# Minibinder variants against a bacterial helix-turn-helix transcriptional regulator

Target sequence: MTFKRSSCPITNVLDLLGDKWTLLVIRDVVLGKRRYQEFLASPEAMASNILAERLNRLLAAGLIRRHAYQRNPVRYEYRLTKRGEGLEPILEAIIVWGKKQYPGTKKFPRVRASETRTPHARNLKPQKA

Starting binder sequence: SLRRYERRLRRLWRRYRGTPISRAARRYYRNAAYYYREYDRIVRTKRRYSSADRDSLDVYEQAIQYHGEELEAEVREYLAQ

The two are predicted to dock like this:
């Protein structure tokens, strides 16, 4: 494997996820959001072209997958891959540490079950370490 | 062509700054710019246009279509006043 900057696993993770937005898109998928407009509505106010670029980055990295749910025009839903599910414990660790460092922050709630019930990996049983 | 459509949208953006029309047009235009940036990158770095290259463009195309519909709806609402 050719490494862009070094063989350090932290370096390689940062090259993929180390911006202000990419982990937030993953957070939203974990919370049960599936569609472009749902990600766009998140409170951090990501610019729509940046959101599209981050979805592309995650698709290319094999961390999310998509399927069409509408035609004319085609529209996609996005879900974690098995590989992408491996990031869930990392997000939880960030939440635990972050709540201690930034009092008053809170974990965002999951989307309502009727809006997220699909064959996607269940949000109620994350991988245990 | 997309170039003529983009020029039309730029004129609308300048005229209607700070309105729902202007916001929809900006979102459309910015995703179109990212689409053509990615397309240009693919053409410059590859001899063949692969299915993976098409997949990378499709995300921008979805965003363009979403905001195009948004823009059309906002223009229609404006004209109905």
């Amino acid at each position: 494997m050719t490494f862009k900057r070094s063989s350090c696993p932290i370096t390689n993770v940062l090259d993929l996820l180390g911006d202000k937005w990419t982990l937030l898109v993953i957070r939203d998928v974990v919370l049960g959001k599936r569609r472009y407009q749902e990600f766009l509505a998140s409170p951090e106010a990501m610019a729509s072209n940046i959101l599209a670029e981050r979805l592309n980055r995650l698709l290319a990295a094999g961390l999310i997958r998509r399927h069409a749910y509408q035609r004319n025009p085609v529209r996609y839903e996005y879900r974690l891959t098995k590989r992408g599910e491996g990031l869930e414990p990392i997000l939880e660790a960030i939440i635990v540490w972050g709540k201690k460092q930034y009092p008053g922050t809170k974990k965002f709630p999951r989307v309502r079950a009727s809006e997220t019930r699909t064959p996607h990996a269940r949000n109620l049983k994350p991988q245990k370490a | 062509s997309l170039r003529r459509y983009e020029r039309r949208l730029r004129r609308l953006w300048r005229r209607y700054r700070g309105t729902p029309i202007s916001r929809a047009a900006r979102r459309y235009y910015r995703n179109a710019a990212y689409y053509y940036r990615e397309y240009d990158r693919i053409v410059r770095t590859k001899r063949r246009y692969s299915s993976a290259d098409r997949d990378s463009l499709d995300v921008y195309e979805q965003a363009i279509q979403y905001h195009g519909e948004e823009l059309e709806a906002e223009v229609r609402e404006y004209l109905a006043q």

Every structure and outcome here is a computed prediction, with no measured affinity behind it.

## Binder helices 2 and 3

How does Val59→His/His67→Thr/Glu69→Gln alter the way the binder recognises the target?

Prediction: Recognition worsens sharply against the starting design, which remains the incumbent. There, binder Val59 rests on target Ala52 and Asn56, binder His67 hydrogen-bonds to target Tyr36, and binder Glu69 pairs with target Arg75. The variant cannot be placed reliably, so its contacts are unknown.

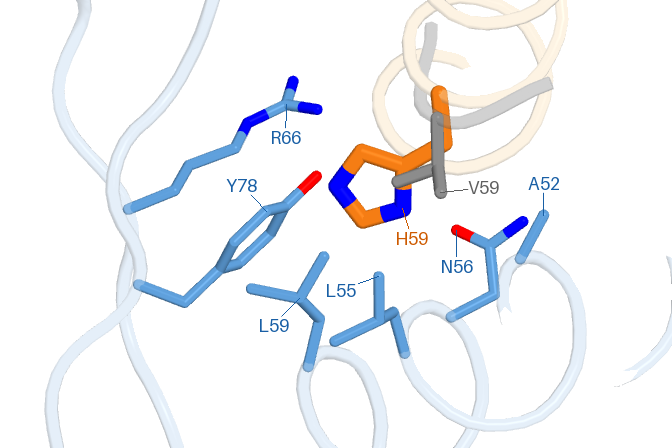
Val59→His overlaid on the incumbent's pose near target Ala52 and Asn56, with the old side chain gray, the new one orange and target residues blue. Each close-up shows one of several predicted models, with close polar atoms joined by dashes; the text follows the consensus of the predictions, so the two can differ.

What is the expected binding outcome of Arg30→His/Val59→Phe?

Prediction: Probably much diminished binding. Binder Arg30 originally lies against target Asn49, and the variant has no dependable bound structure. A ring may be too bulky for the valine's site, though either mutation could be responsible.

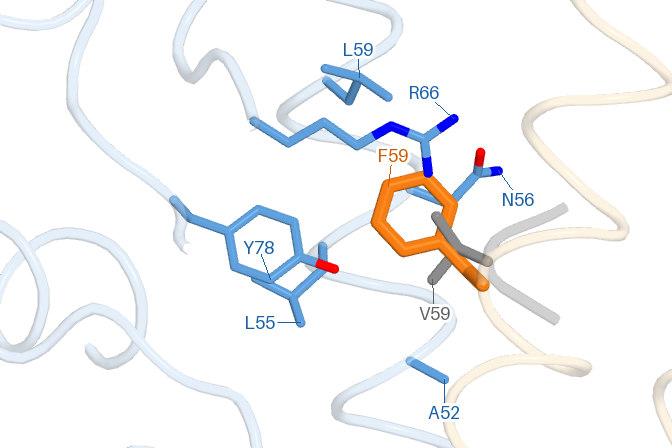
Val59→Phe beside target Ala52, Leu55 and Asn56.

Does Ser56→Ala/His67→Glu damage the interface?

Prediction: Yes, binding likely suffers. Binder Ala56 keeps the backbone hydrogen bond to target Asn56 but loses the packing. Binder Glu67 hydrogen-bonds to target Ser48 and gives up histidine's contact with target Tyr36, possibly a poor exchange.

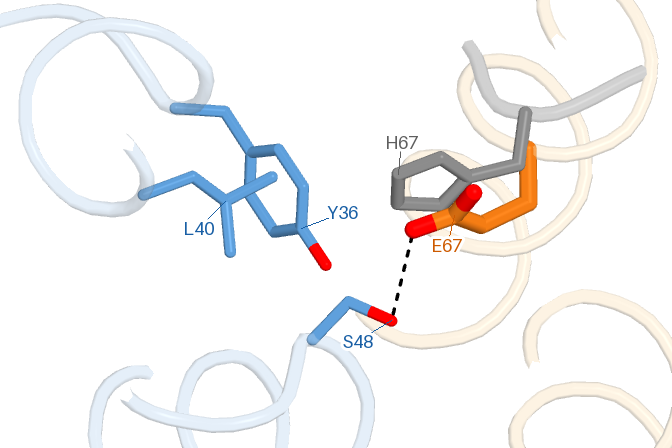
His67→Glu with target Tyr36, Leu40 and Ser48.

Tighter or looser binding after Tyr49→Leu/His67→Glu?

Prediction: Looser. Binder Tyr49 sits in a loop without lasting target contact, and the variant's placement is uncertain. Glu67, shared with the previous variant, is the likelier cause, although neither variant isolates it.

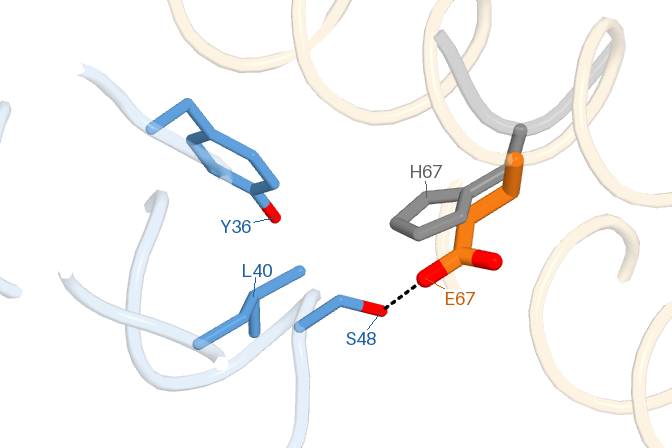
His67→Glu near target Tyr36 and Ser48.

What is the impact of Arg30→Lys/Tyr34→Arg/Glu69→Arg on binding strength?

Prediction: Binding strength decreases. Binder Lys30 still touches target Asn49, but binder Arg34 loses tyrosine's contacts with target Asn49 and Ile50, keeping only Glu53. Binder Arg69 puts a positive charge beside target Arg75, probably turning a salt bridge into repulsion.

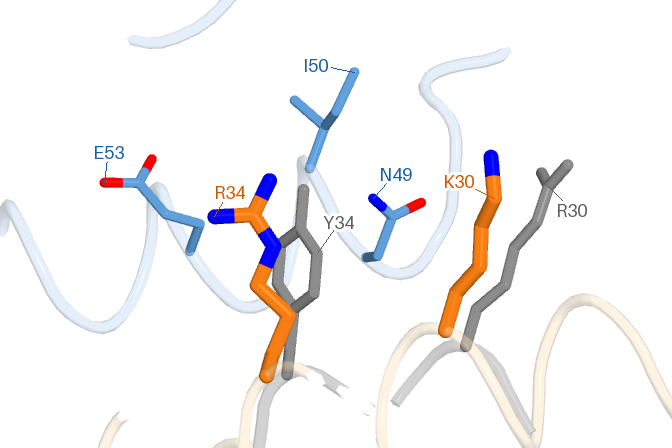
Tyr34→Arg and Arg30→Lys facing target Asn49, Ile50 and Glu53.

Assume Arg27→Leu/Arg30→Gln/Ala63→Leu is introduced. Is binding predicted to drop?

Prediction: Yes, steeply. In the incumbent, these residues touch target Ser48, Asn49 and Tyr36, respectively. No trustworthy complex emerges for the variant, so crowding at Tyr36 and loss of the arginine contacts are only possibilities.

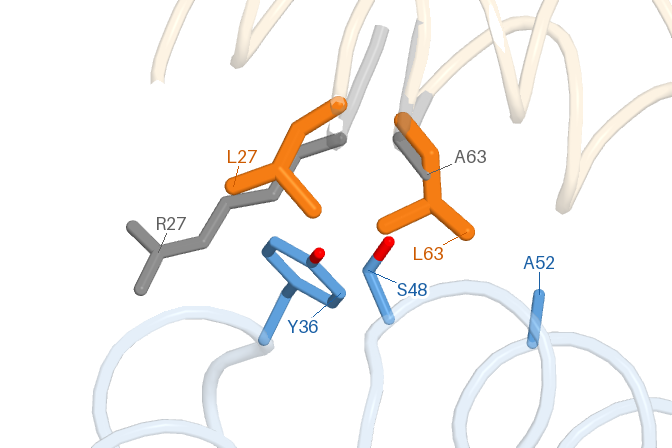
Ala63→Leu and Arg27→Leu with target Tyr36, Ser48 and Ala52.

## The middle of the helix 3 contact surface

How does Ser56→Arg/Ala63→Trp alter recognition of the target?

Prediction: Recognition worsens greatly. Small binder residues lying against target Asn56 and Tyr36 become very large ones. They may hold the helix away from the target, but the variant's position is too uncertain to show this.

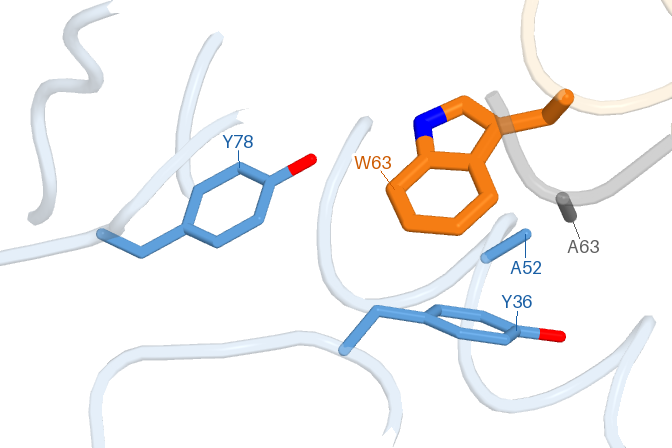
Ala63→Trp overlaid on the incumbent's pose near target Tyr36, Ala52 and Tyr78.

What binding outcome is expected from Val59→Met/Glu69→Leu?

Prediction: Probably far weaker binding. Leucine cannot make glutamate's salt bridge to target Arg75, and methionine may be too long for the space by target Ala52 and Asn56. There is no reliable bound model to separate these explanations.

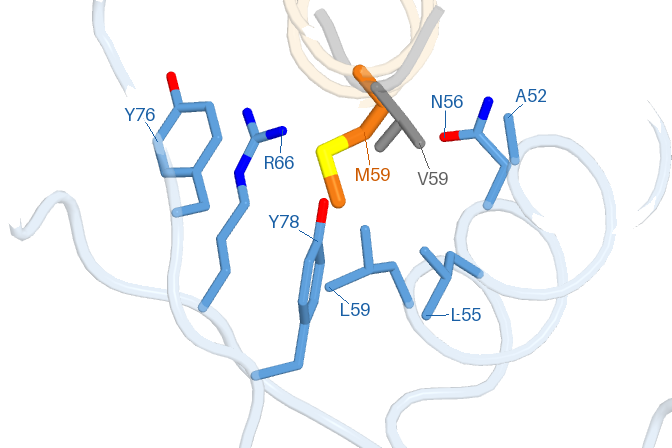
Val59→Met overlaid on the incumbent's pose near target Ala52, Asn56 and Tyr78.

Does Val59→Ile/His67→Glu damage the interface?

Prediction: Yes, binding likely suffers severely. The variant finds no settled placement, and it falls further than the earlier Glu67 variants. This suggests that even one extra carbon fits poorly in the valine's site against target Ala52 and Asn56.

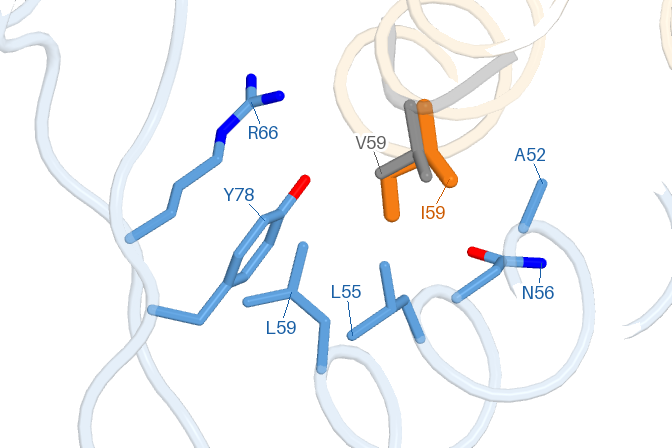
Val59→Ile beside target Ala52, Leu55 and Asn56.

Tighter or looser binding after Gln62→Asp/Gln65→Asn?

Prediction: Tighter, and this variant becomes the incumbent. Binder Asp62 keeps glutamine's packing on target Tyr76 and its hydrogen bond to that backbone, adding a salt bridge to target Arg75 and a hydrogen bond to target Tyr78. Binder Asn65 stays against target Pro73 and gains a hydrogen bond to the neighbouring Val74 backbone.

The shorter side chains appear to seat the helix better along the target's loop and strand: binder Asp55, Val59 and Glu61 now reach target Leu59, Tyr78 and Val74, respectively, although contacts with target Ile50 and Glu53 disappear. Neither mutation can be credited alone.

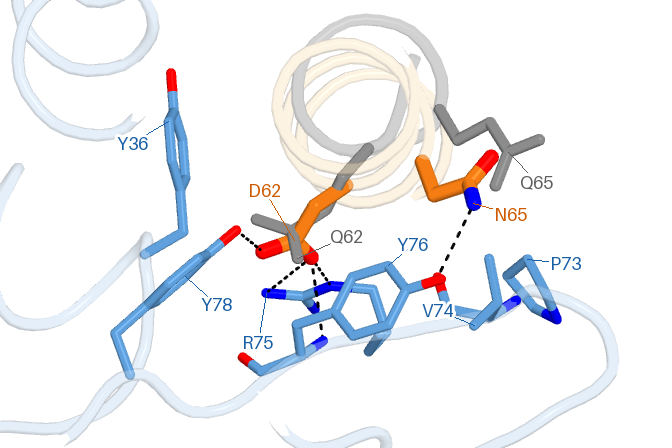
Gln62→Asp and Gln65→Asn with target Pro73, Val74, Arg75, Tyr76 and Tyr78.

What impact does Ser56→Glu/Val59→Leu have on binding strength?

Prediction: Binding strength decreases greatly. In the incumbent, Ser56 only grazes target Asn56, while binder Val59 nestles among target Ala52, Leu55, Asn56 and Tyr78. The new contacts are unresolved, but leucine may overfill this pocket, like the other larger replacements.

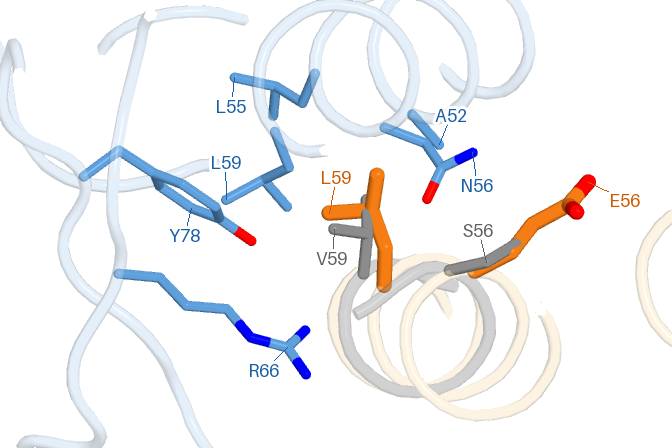
Val59→Leu and Ser56→Glu near target Ala52, Leu55, Asn56 and Tyr78.

## Around target Tyr36 and Ser48

Assume Tyr49→Leu/Tyr60→Asn/Ala63→Met is introduced. Is binding predicted to drop?

Prediction: No, it is predicted to rise, and all three mutations enter the incumbent. Binder Met63 keeps alanine's contact with target Tyr36 and extends to Ser48, while binder His67 shifts its hydrogen bond from Tyr36 to Ser48. Binder Asn60 only brushes target Ala52, where tyrosine packed, and binder Leu49 makes no lasting contact. Flexible methionine may fit where leucine and tryptophan might not, but its contribution is not isolated.

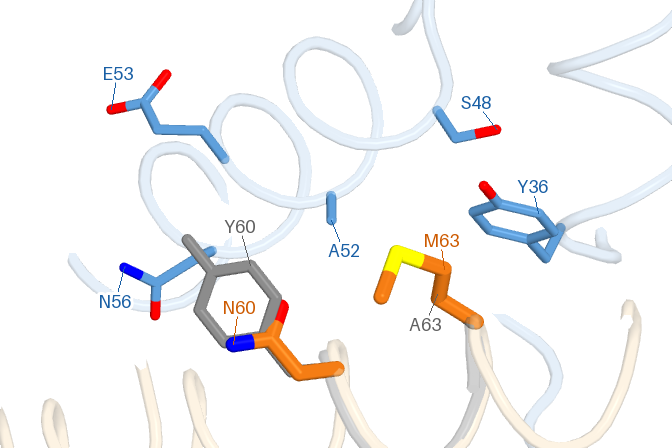
Ala63→Met and Tyr60→Asn with target Tyr36, Ser48 and Ala52.

How does Tyr35→His/Met63→Ala alter the way the binder recognises the target?

Prediction: Recognition improves greatly, making this the incumbent. On binder helix 2, Tyr35 has no persistent contact, whereas His35 hydrogen-bonds to target Tyr36 and Ser48. The restored binder Ala63 touches only Tyr36, perhaps leaving histidine room beside Ser48, so the mutations may cooperate. Binder Asp58 also gains a hydrogen bond to target Tyr76, and binder Tyr66 trades contact with target Tyr36 for Leu40.

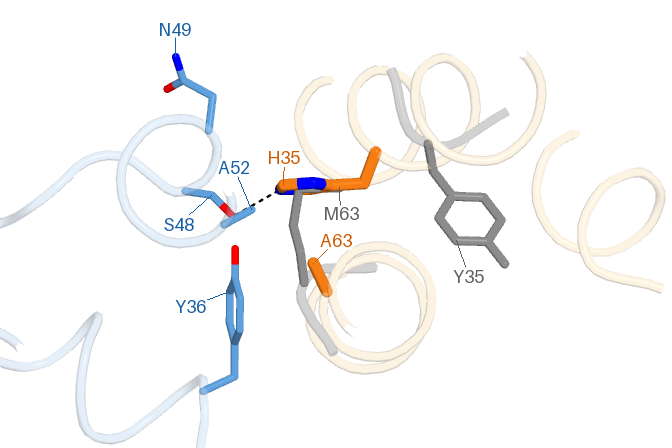
Met63→Ala and Tyr35→His near target Tyr36 and Ser48, with the previous binder overlaid on the new pose.

## Helix 3 and the flanks of the site

What is the expected binding outcome of Asp58→Leu/Glu70→Arg?

Prediction: Probably much diminished binding. Binder Leu58 still lies against target Arg66 and Tyr76 but cannot make aspartate's salt bridge or hydrogen bond. Binder position 70 has no regular contact either way, which points to position 58. Binder His35 also loses its hydrogen bond to target Tyr36.

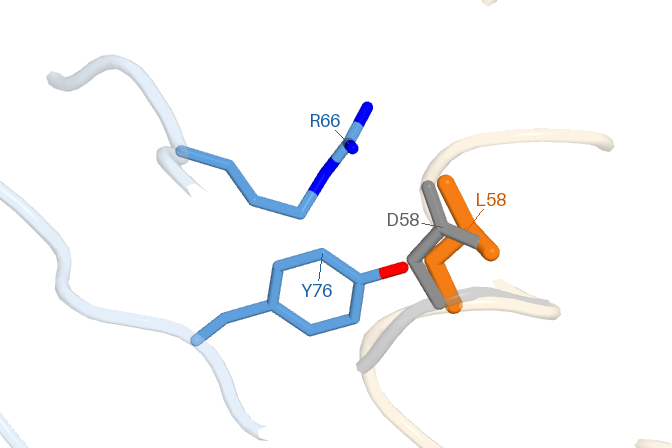
Asp58→Leu with target Arg66 and Tyr76.

Does Ser56→Asn/Tyr66→Ile damage the interface?

Prediction: Yes, binding likely suffers. The binder's new asparagine preserves a hydrogen bond to target Asn56. Binder Ile66 keeps target Gln37 but exchanges Leu40 for Arg75, whose salt bridge to binder Asp62 disappears, as does binder His35's bond to target Tyr36. Isoleucine may lack tyrosine's reach.

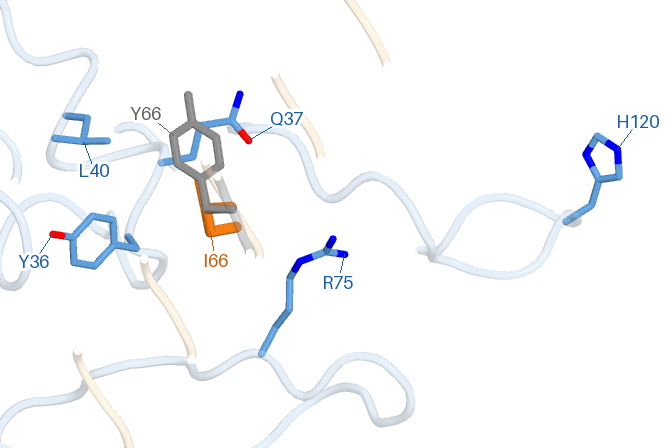
Tyr66→Ile among target Gln37, Leu40 and Arg75.

Tighter or looser binding after Tyr66→Val/Glu77→Leu?

Prediction: Much looser. Binder Val66 touches target Tyr36, Gln37 and Arg75 but also misses Leu40, and binder His35 again loses its bond to Tyr36. Binder position 77 makes no sustained contact, so shrinking residue 66 is the more plausible cause.

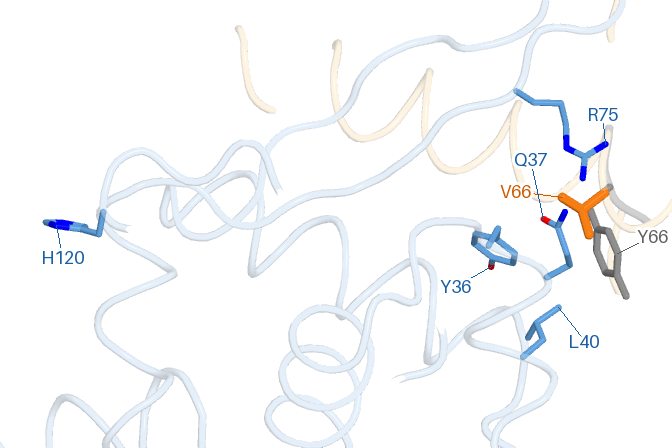
Tyr66→Val among target Tyr36, Gln37, Leu40 and Arg75.

What is the impact of Asp58→Asn/Glu69→Asp on binding strength?

Prediction: Binding strength decreases sharply. Binder Asn58 keeps its packing and its hydrogen bond to target Tyr76 but loses the salt bridge to target Arg66. The shorter binder Asp69 scarcely reaches target Arg75, breaking that bridge too. Charge and length may both matter, though binder His35's bond to target Tyr36 is also lost.

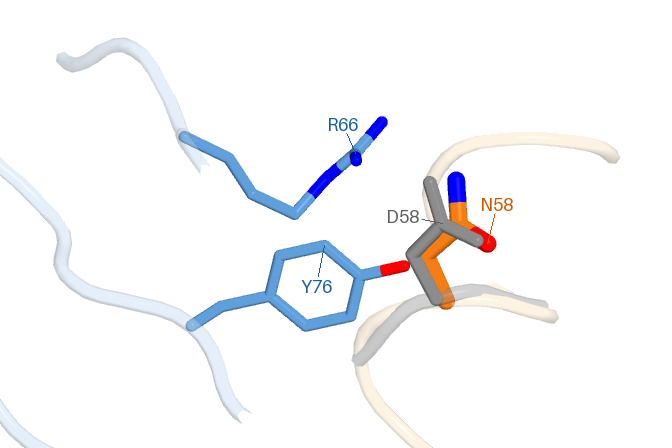
Asp58→Asn with target Arg66 and Tyr76.

Assume Glu70→Gln/Ala73→Lys/Tyr78→Phe is introduced into the binder. Is binding predicted to drop?

Prediction: Yes, it is predicted to drop. None of these residues consistently touches the target before or after, so their contacts do not explain the result. Elsewhere, binder Glu69 gains contacts with target Gln70 and Pro73, while binder His35 loses its bond to target Tyr36.

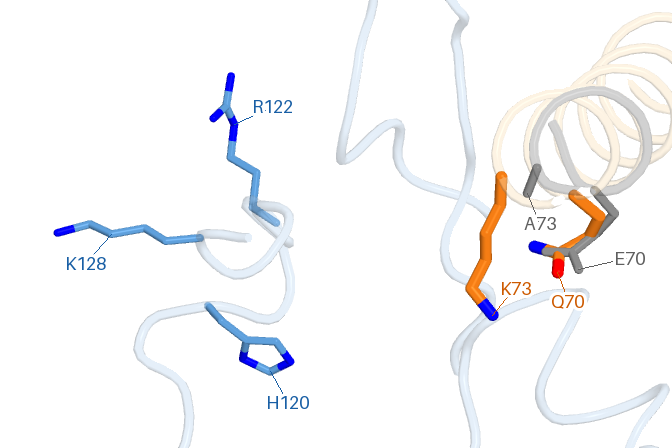
Glu70→Gln and Ala73→Lys with target His120, Arg122 and Lys128.

## The whole interface

The best design is the incumbent produced by Tyr35→His/Met63→Ala. Relative to the start, it carries Tyr35→His/Tyr49→Leu/Tyr60→Asn/Gln62→Asp/Gln65→Asn, and it is predicted to bind far better, with a confidently modelled interface.

Final binder sequence: SLRRYERRLRRLWRRYRGTPISRAARRYYRNAAYHYREYDRIVRTKRRLSSADRDSLDVNEDAINYHGEELEAEVREYLAQ

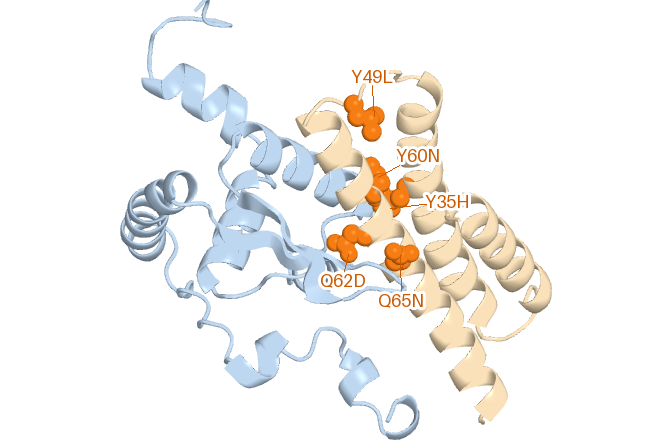
The final complex, with the target pale blue, the binder pale orange and side chains that differ from the start as orange spheres.

The predictions favor compact side chains at the centre of binder helix 3. Val59 fits among target Ala52, Leu55, Asn56 and Tyr78, and every variant enlarging it fares far worse, though always alongside other mutations. At target Tyr36 and Ser48, they favor binder His35 and His67 with a small Ala63; methionine is accommodated at 63 when residue 35 is tyrosine.

Around that centre, they favor acidic groups facing the target's arginines: binder Asp55 and Asp58 for Arg66, and binder Asp62 and the longer Glu69 for Arg75. Binder Asn65 offers a short amide to the backbone of target Val74, and binder Tyr66 supplies a ring that reaches target Leu40. The changes to avoid, on these predictions, are added bulk at binder position 59, loss of charge at 58, a shorter aliphatic side chain at 66, glutamate at 67, and a shortened, neutral or positive residue at 69.